The starting design is a nanobody that sits against strands and neighbouring loops of its target, a ureidoglycolate hydrolase from Bacillota (possibly a single domain of it). All structures and binding outcomes here come from computer prediction, and none has been measured in an experiment.

Target sequence: MEPTALKKRIIQNINSDNFGKYGTVIEFTPGYREDFEIRVRQNDGGWRLAVFRVPNRTAQLMENHPNTKESFEPLQGTVLLIVAENSYPGQFEAFLLDKPVCLHEGVWHQVLALSVEAQVKIVENLEVRTEFHYFERDIEPIII

Starting nanobody: EVQLVESGGGLVQAGGSLRLSCVASGITSISYFMAWYRQPPGNERDWVATIYIHHKAYADSVKGRFTVSRDNAKNTLYLQMNSLEPEDTATYYCWDFTRKIWGQGTLVTVSS

Here is the predicted structure of the unmutated complex.
Amino acid sequence: MEPTALKKRIIQNINSDNFGKYGTVIEFTPGYREDFEIRVRQNDGGWRLAVFRVPNRTAQLMENHPNTKESFEPLQGTVLLIVAENSYPGQFEAFLLDKPVCLHEGVWHQVLALSVEAQVKIVENLEVRTEFHYFERDIEPIII
Amino acid sequence: EVQLVESGGGLVQAGGSLRLSCVASGITSISYFMAWYRQPPGNERDWVATIYIHHKAYADSVKGRFTVSRDNAKNTLYLQMNSLEPEDTATYYCWDFTRKIWGQGTLVTVSS
């Protein structure tokens, strides 16, 4: 019987080079010269602004919203963001949620608390549809 | 000690409705990450519905007929089952994804 090797993911800091296929990093584009830059817009429909107290420390699933761009802004504590492209849920990457981001529609995602208290701000459209991808094995952060 | 206890099962005629409850005890609040599963007689346990915060997902066989919901004040997860069919006959279980515990199960029998 061959031993099953655990696949590990390195937790990354968010930047435009490594996050762009998952979403928009809400910061100025390098070299943008004016004081106001629209990074994400939605032309119609209503929206909602919510706070989420992140209770989970492991991930049993990721979710996606086929018709929703969903922002995550760190408010309190330390949060891990797990994301994957829609076609490849098993090829997820892990990021420290150290900057506000807005996910593209259909991106698989999950947030985890890395601190005792963890809160994020969420902005998204009013009507949200949800699909789930369940992991065969729980995803958990470890310290080496 | 945390326990999950389902109730509301019983015998119902096809086309009828039932509401199942899953009550958590031994904890201050029900997990935001819960699911309903069912085990038809002689078969494996099948997924029915998931609730994650305010997001919900359903198995194709129950979409439009079943609704999952949560009442945090009562530490209770609900499954509203409408337009029941004989194929819905099963023992229904709630599942807490965070604590990884099952409820005891409640039997639903749908007669034709």

Residues are numbered sequentially along each chain, without an antibody numbering scheme, and substitutions always refer to the binder. In the binder's CDR1, Tyr32 and Phe33 rest on the target's Pro55 and Leu61, respectively. CDR2, including residues 50 to 57, spreads over the target's Arg48, Phe52, Glu63, His65, Val128, Thr130, Phe132 and Tyr134. Framework Trp47 also hydrogen-bonds to target Tyr134. In CDR3, Phe97 lies against the target's Gln60 and Tyr134, and Lys100 forms a salt bridge with its Asp138. Each step is built on, and compared with, the best design so far, called the current lead.

What does p.Tyr32His + p.Thr50Tyr + p.Phe97Tyr do to the starting design? The combination is expected to hurt, and no reliable binding pose emerges. Binder Thr50 normally touches target Phe132 and hydrogen-bonds to target Tyr134, so a tyrosine may be too bulky there. The other substitutions alter side chains that meet the target's Pro55, Gln60 and Tyr134, and could share the blame.

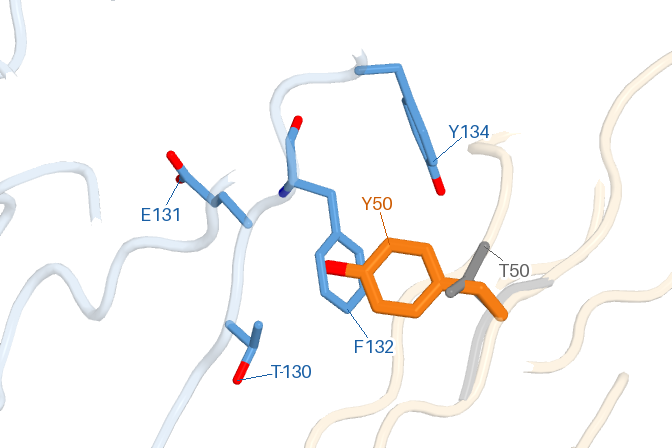
p.Thr50Tyr near target Thr130, Phe132 and Tyr134, with the variant laid onto the earlier pose, the old side chain gray, the new one orange and target residues blue. Throughout, dashed lines are the polar contacts of just the one model drawn; only those that persist from model to model count as bonds in the text.

How does p.Phe33Asn fare in CDR1? It is predicted to be helpful and becomes the current lead. Where the phenylalanine only leans on target Leu61, the asparagine keeps that contact and adds a hydrogen bond to target Gln60. Binder Tyr52 also gains contact with the target's Leu61 and a hydrogen bond to its Asn56. A smaller, polar side chain seems to suit this spot, pairing amide with amide and perhaps leaving Tyr52 room to settle.

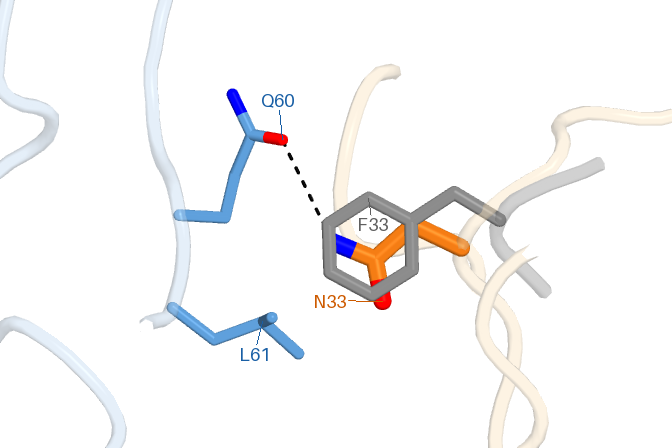
p.Phe33Asn beside target Gln60 and Leu61.

What happens with p.Ile53Phe in CDR2? This is expected to hurt. The binder's isoleucine sits against target Phe52, and with the ring in its place the complex cannot be modelled with confidence. Two aromatic rings can pack well together, so the contacts offer no clear explanation in this background.

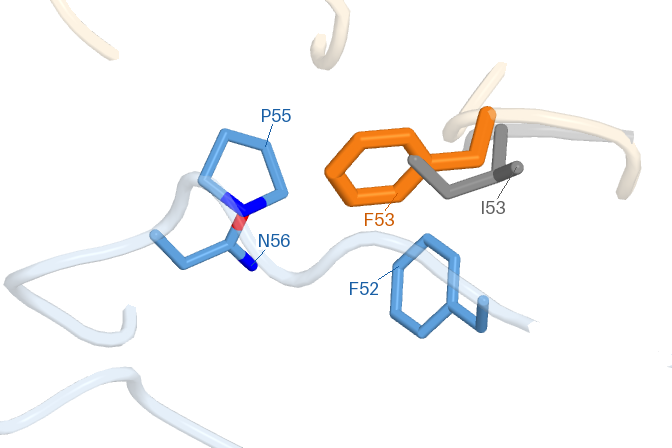
p.Ile53Phe with target Phe52, Pro55 and Asn56.

How does the binder respond to p.Thr50Arg + p.His55Val + p.Phe97His? The set is predicted to be harmful, leaving the pose uncertain. It puts a long, charged chain where binder Thr50 meets the target's Phe132 and Tyr134. Valine cannot reproduce the hydrogen bond from binder His55 to target Glu63, and the ring at binder position 97 becomes more polar. Any of these could contribute.

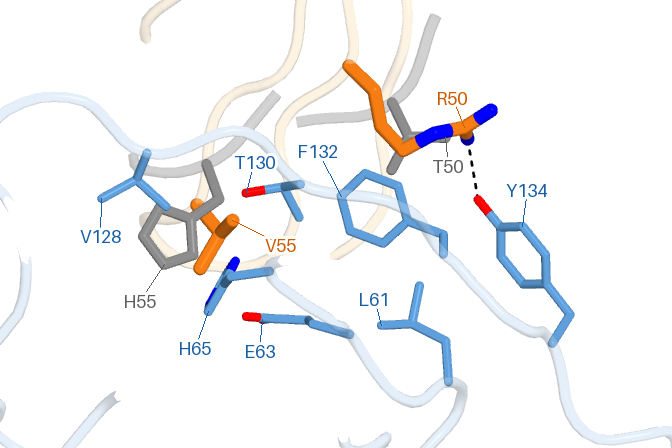
p.His55Val and p.Thr50Arg among target Glu63, His65, Thr130, Phe132 and Tyr134.

And p.Phe97His by itself? It is expected to hurt. The histidine stays against target Tyr134 but loses the phenylalanine's contact with target Gln60. Binder Thr50 and Tyr52 lose their hydrogen bonds to target Tyr134 and Asn56, respectively. New contacts, including a hydrogen bond from binder Asn33 to target Tyr134, apparently do not compensate in this setting.

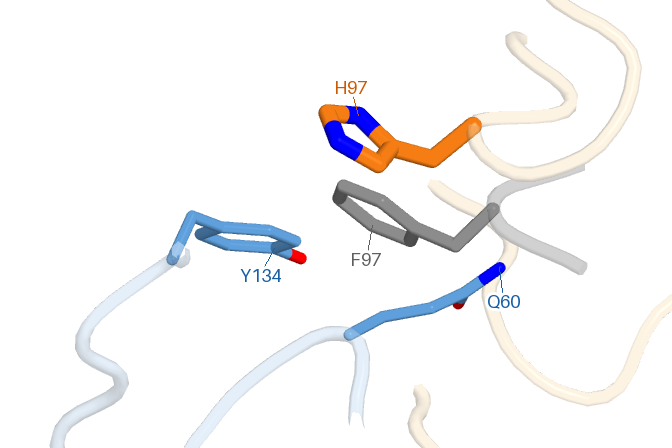
p.Phe97His next to target Gln60 and Tyr134.

What comes of p.Tyr52Val + p.His54Trp + p.Ala57Asn? These are predicted to be very harmful, and no trustworthy pose is found. Binder Tyr52 spans the target's Leu61, Glu63 and Phe132 and hydrogen-bonds to its Asn56 and Gln110, which valine has neither the reach nor the hydroxyl to do. That loss is a plausible cause, though bulk is also added at binder position 54, near target Arg48, and 57, against target Phe132.

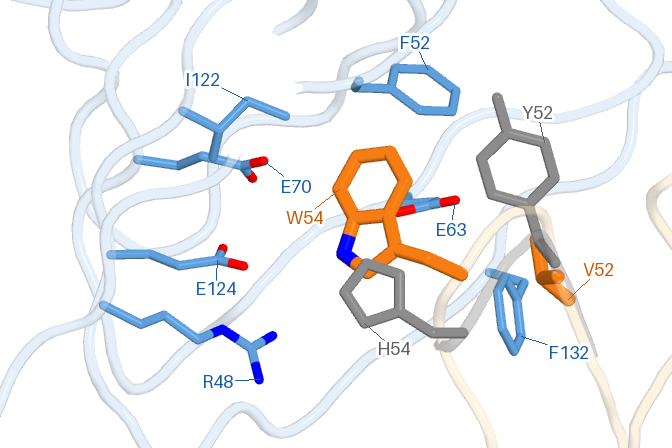
p.Tyr52Val and p.His54Trp near target Arg48, Phe52, Glu63, Glu124 and Phe132.

What is the effect of p.Asn33Asp + p.Tyr52Met? The pair is expected to hurt badly, with no dependable placement on the target. Aspartate keeps the shape of binder Asn33 but brings a charge beside target Leu61 and cannot donate a side-chain hydrogen bond to target Gln60. Methionine is hydrophobic, yet lacks the flat ring and hydroxyl of binder Tyr52. Their effects cannot be separated.

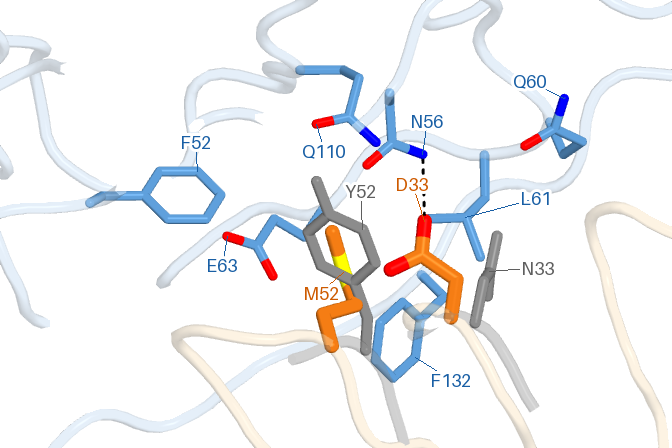
p.Tyr52Met and p.Asn33Asp with target Asn56, Gln60, Leu61, Gln110 and Phe132.

Where does p.Tyr52Asp + p.His55Trp + p.Lys56Gln take the design? The result is predicted to be strongly harmful, and the pose is unresolved. A short acid replaces binder Tyr52 near target Glu63, which may add repulsion to the loss of packing. Tryptophan could also disturb the hydrogen bond that binder His55 makes to that glutamate. Binder Lys56 only grazes the target's Thr130 and Phe132, so it has little direct contact to lose.

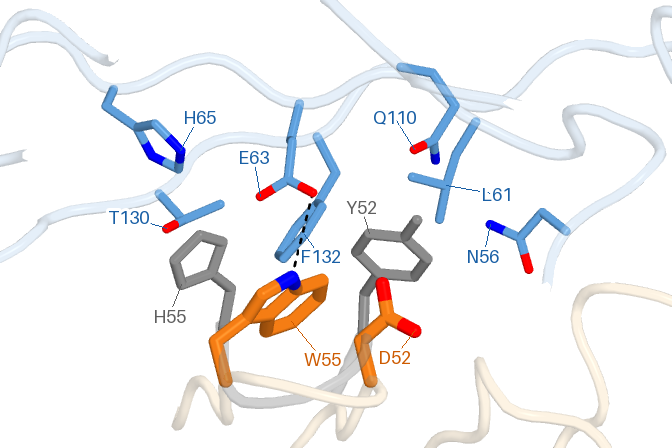
p.His55Trp and p.Tyr52Asp near target Leu61, Glu63, His65, Thr130 and Phe132.

What about p.Asn33Arg + p.Thr98Asn? Together they are expected to hurt severely, and the binder has no convincing pose. Arginine is much longer than binder Asn33 and may not fit beside the target's Gln60 and Leu61. Binder Thr98 in CDR3 only brushes target Gln60, making position 33 the likelier cause, though neither substitution is tested alone.

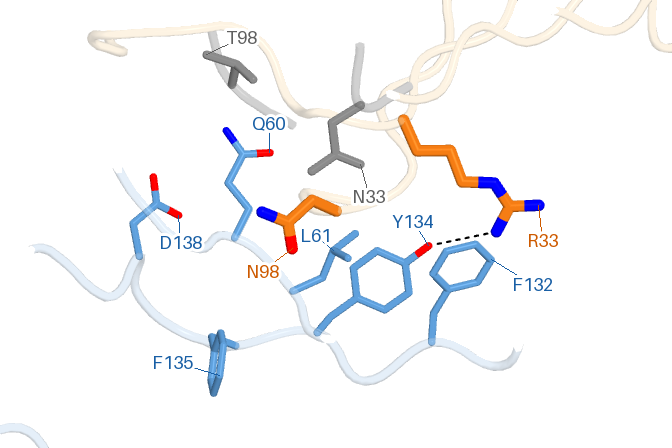
p.Asn33Arg and p.Thr98Asn near target Gln60, Leu61, Tyr134 and Asp138.

How does p.Ala57Arg + p.Phe97Asp turn out? It is predicted to be very harmful, and the modelled arrangement is unreliable. Both substitutions put a charge where a nonpolar side chain meets a target ring: binder Ala57 against Phe132, and binder Phe97 against Tyr134. Crowding at the first site or lost packing at the second could be responsible.

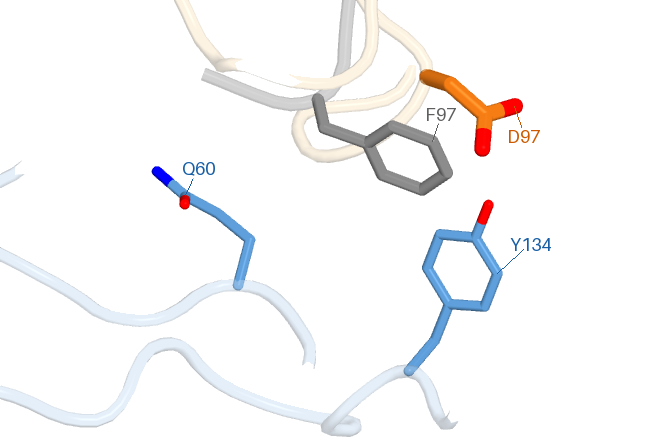
p.Phe97Asp beside target Gln60 and Tyr134.

What does p.Thr50Phe do alone? It is expected to hurt greatly, leaving no credible pose. The binder's threonine fits against the target's Phe132 and Tyr134 and hydrogen-bonds to the latter. Phenylalanine adds bulk and removes the hydroxyl. Like the earlier sets carrying tyrosine or arginine here, this suggests a tight space that favors a small polar residue.

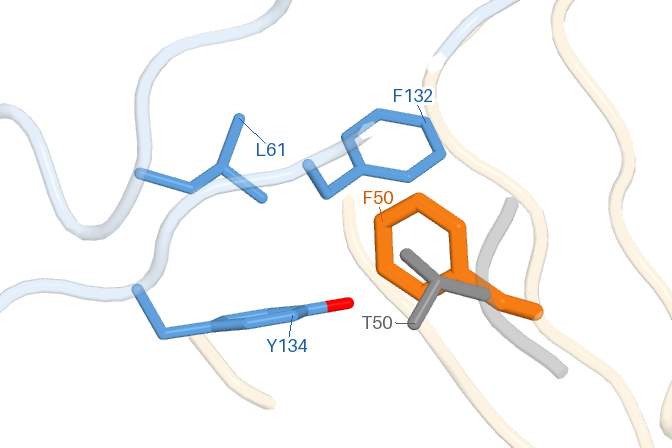
p.Thr50Phe with target Leu61, Phe132 and Tyr134.

How does CDR2 take p.Ile53Tyr + p.His55Ile + p.Ala57Leu? The trio is predicted to be highly harmful, with the binder's position left in doubt. Larger side chains now occupy the sites facing the target's Phe52 and Phe132, and isoleucine cannot hydrogen-bond to target Glu63 as binder His55 does. A nonpolar group may be a poor partner for that acid, but no single cause is isolated.

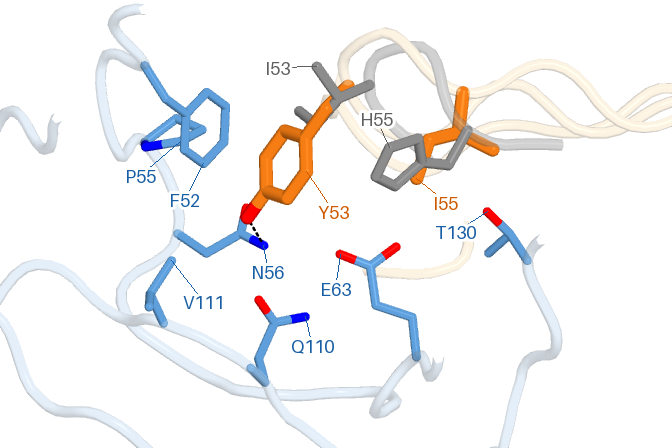
p.His55Ile and p.Ile53Tyr near target Phe52, Pro55, Glu63 and Thr130.

What follows from p.Tyr52Leu + p.Phe97Asp? This is expected to hurt considerably, and no well-defined complex results. Leucine cannot make the hydrogen bonds from binder Tyr52 to the target's Asn56 and Gln110, while aspartate removes the ring lying on its Gln60 and Tyr134. Every replacement of Tyr52 so far has fared badly, although always alongside other substitutions.

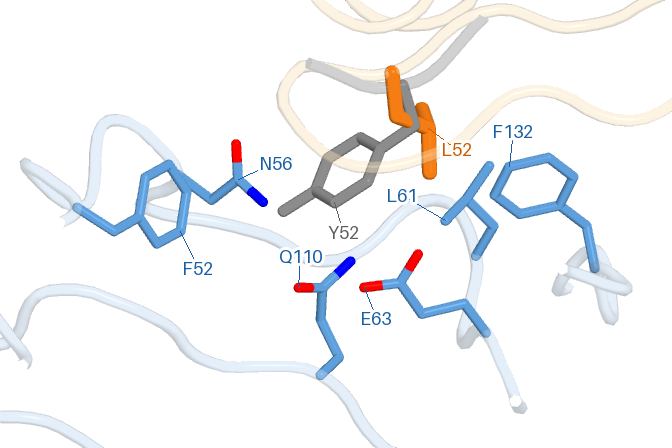
p.Tyr52Leu, laid onto the earlier pose, among target Asn56, Leu61, Glu63, Gln110 and Phe132.

What does p.His55Arg + p.Ala57Asn bring? The pair is expected to help, and both substitutions enter the current lead. Binder His55 has a hydrogen bond to target Glu63 and touches target Thr130. The longer arginine forms salt bridges with the target's Glu63, Glu70 and Glu124, hydrogen-bonds to its His65, and lies along its Thr130 and Phe132. This acidic cluster probably outweighs the like charge of nearby target Arg48.

Binder Asn57 keeps the alanine's contact with target Phe132 and adds a hydrogen bond to the backbone of target Thr130, so either substitution may contribute.

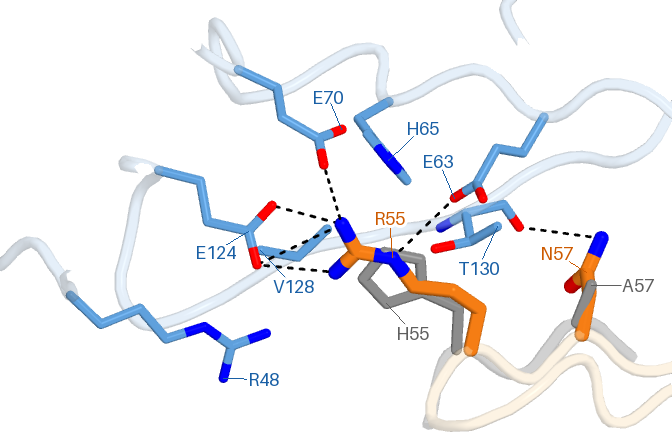
p.His55Arg and p.Ala57Asn with target Arg48, Glu63, His65, Glu70, Glu124 and Thr130.

How does p.Ile53Phe + p.Asn57Gly + p.Phe97His play out? It is predicted to be helpful, and the whole set joins the current lead. Binder Phe53 covers the target's Phe52 and Pro55, as the isoleucine does, and binder His97 retains the contacts with its Gln60 and Tyr134. Glycine gives up the hydrogen bond to the target's Thr130 backbone. Elsewhere, binder Asn33 gains a hydrogen bond to target Tyr134 and binder His54 meets target Phe52, while binder Tyr52 loses the target's Asn56 and Glu63.

These trades do not clearly explain the gain. The substitutions at 53 and 97 were each unfavorable alone, so context seems to matter: perhaps Arg55 anchors the loop, or Gly57 lets it adjust.

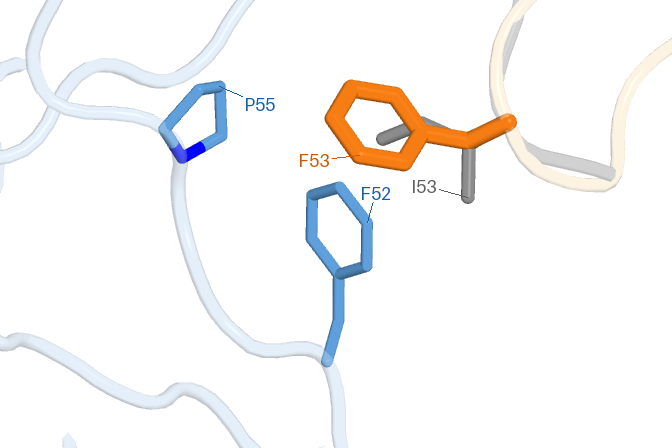
p.Ile53Phe against target Phe52 and Pro55.

What is the result of p.Thr98Leu? It is expected to help and is carried into the current lead. The threonine skims the target's Arg57 and Gln60, and the leucine is just as lightly engaged with its Thr58 and Gln60. However, neighbouring binder His97 gains a hydrogen bond to target Tyr134, so the benefit may be indirect, through the shape of CDR3.

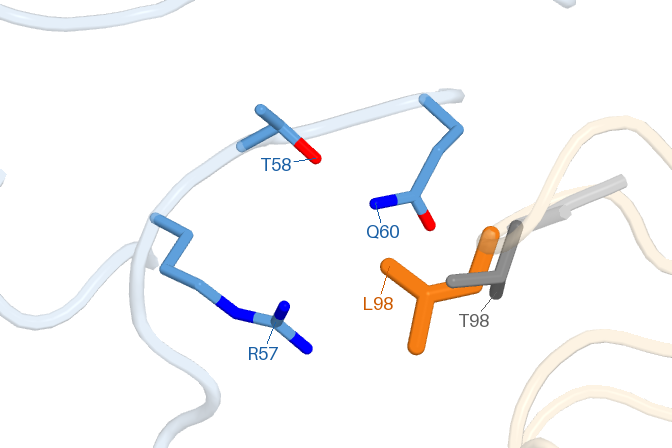
p.Thr98Leu near target Arg57, Thr58 and Gln60.

How about p.Thr50Ile + p.Phe53Pro + p.Gly57Gln? The set is predicted to be severely harmful, and no pose can be assigned with confidence. Isoleucine removes the hydroxyl through which binder Thr50 bonds to target Tyr134. Proline takes away the aromatic ring on the target's Phe52 and Pro55 and constrains the backbone, while glutamine adds bulk near its Phe132. Each could upset the seating of CDR2.

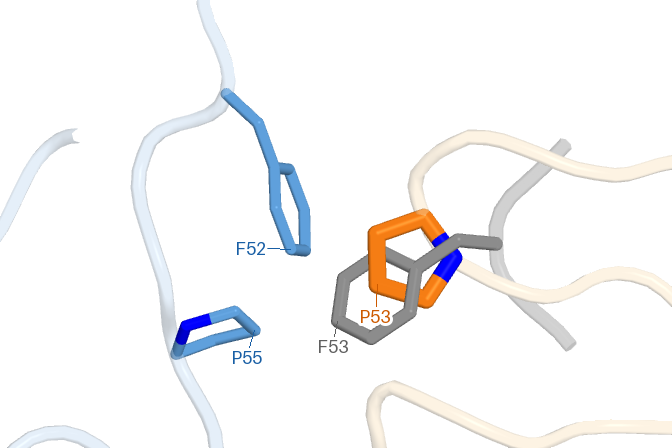
p.Phe53Pro beside target Phe52 and Pro55.

What happens with p.Tyr32Phe + p.Phe53Leu + p.Arg55Tyr? The combination is expected to hurt a great deal. Binder Tyr55 still fills its site and hydrogen-bonds to the target's Glu70 and Glu124, but the salt bridges are gone. Binder Phe32 stays on target Pro55 but loses the tyrosine's hydrogen bond to target Gln60, as does binder Asn33. Binder Leu53 keeps target Phe52 but no longer reaches target Pro55. The missing charge is a likely contributor, with these other losses possibly adding to it.

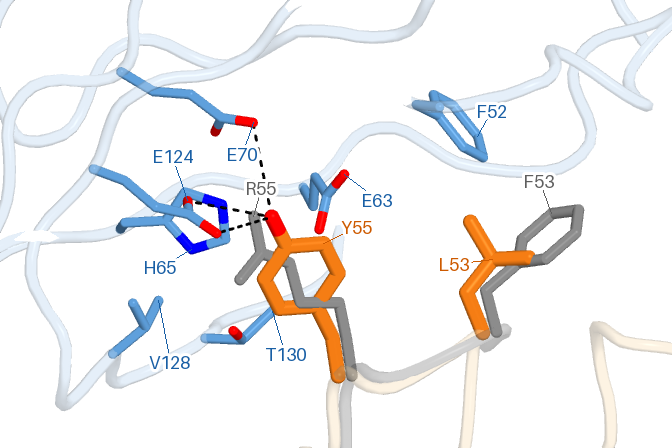
p.Arg55Tyr and p.Phe53Leu with target Phe52, Glu63, His65, Glu70 and Glu124.

The best design overall carries p.Phe33Asn + p.Ile53Phe + p.His55Arg + p.Ala57Gly + p.Phe97His + p.Thr98Leu. It is predicted to bind far better than the starting design, and its interface is modelled with confidence.

Final nanobody: EVQLVESGGGLVQAGGSLRLSCVASGITSISYNMAWYRQPPGNERDWVATIYFHRKGYADSVKGRFTVSRDNAKNTLYLQMNSLEPEDTATYYCWDHLRKIWGQGTLVTVSS

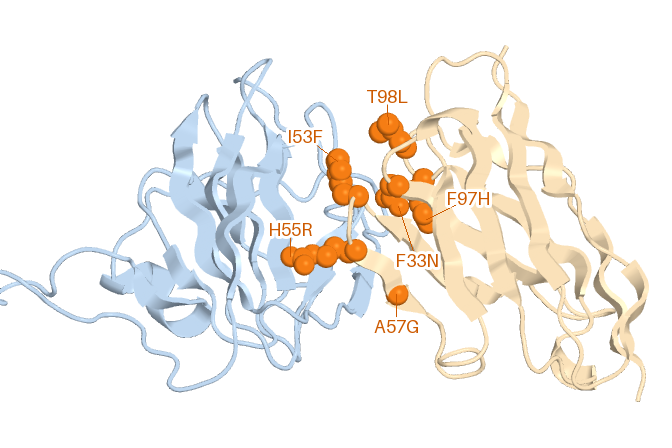
The whole final complex, with the target pale blue, the binder pale orange and side chains that differ from the start as orange spheres.

For this target, the predictions favor a long, positive side chain at binder position 55, reaching the target's Glu63, Glu70 and Glu124. Nearby, they favor small, polar Thr50 against the target's Phe132 and Tyr134, and Tyr52, whose ring covers the target's Leu61 and Phe132 while it hydrogen-bonds to Gln110. Target Gln60 is well served by hydrogen bonds from binder Tyr32 and a compact, neutral Asn33.

Other preferences appear to depend on context. Binder Phe53, on the target's Phe52 and Pro55, and binder His97, on its Tyr134, are favored only in a design that also has Arg55 and Gly57. Leucine at binder position 98 is favored despite little direct contact. Binder Lys100 keeps its salt bridge to target Asp138, but is never varied.

The predictions argue most directly against bulk at binder position 50. From combined substitutions, they also caution against removing the tyrosine at 52, putting a charge at 33 or an acid at 97, placing long side chains at 57, and leaving the target's glutamate cluster without a positive partner.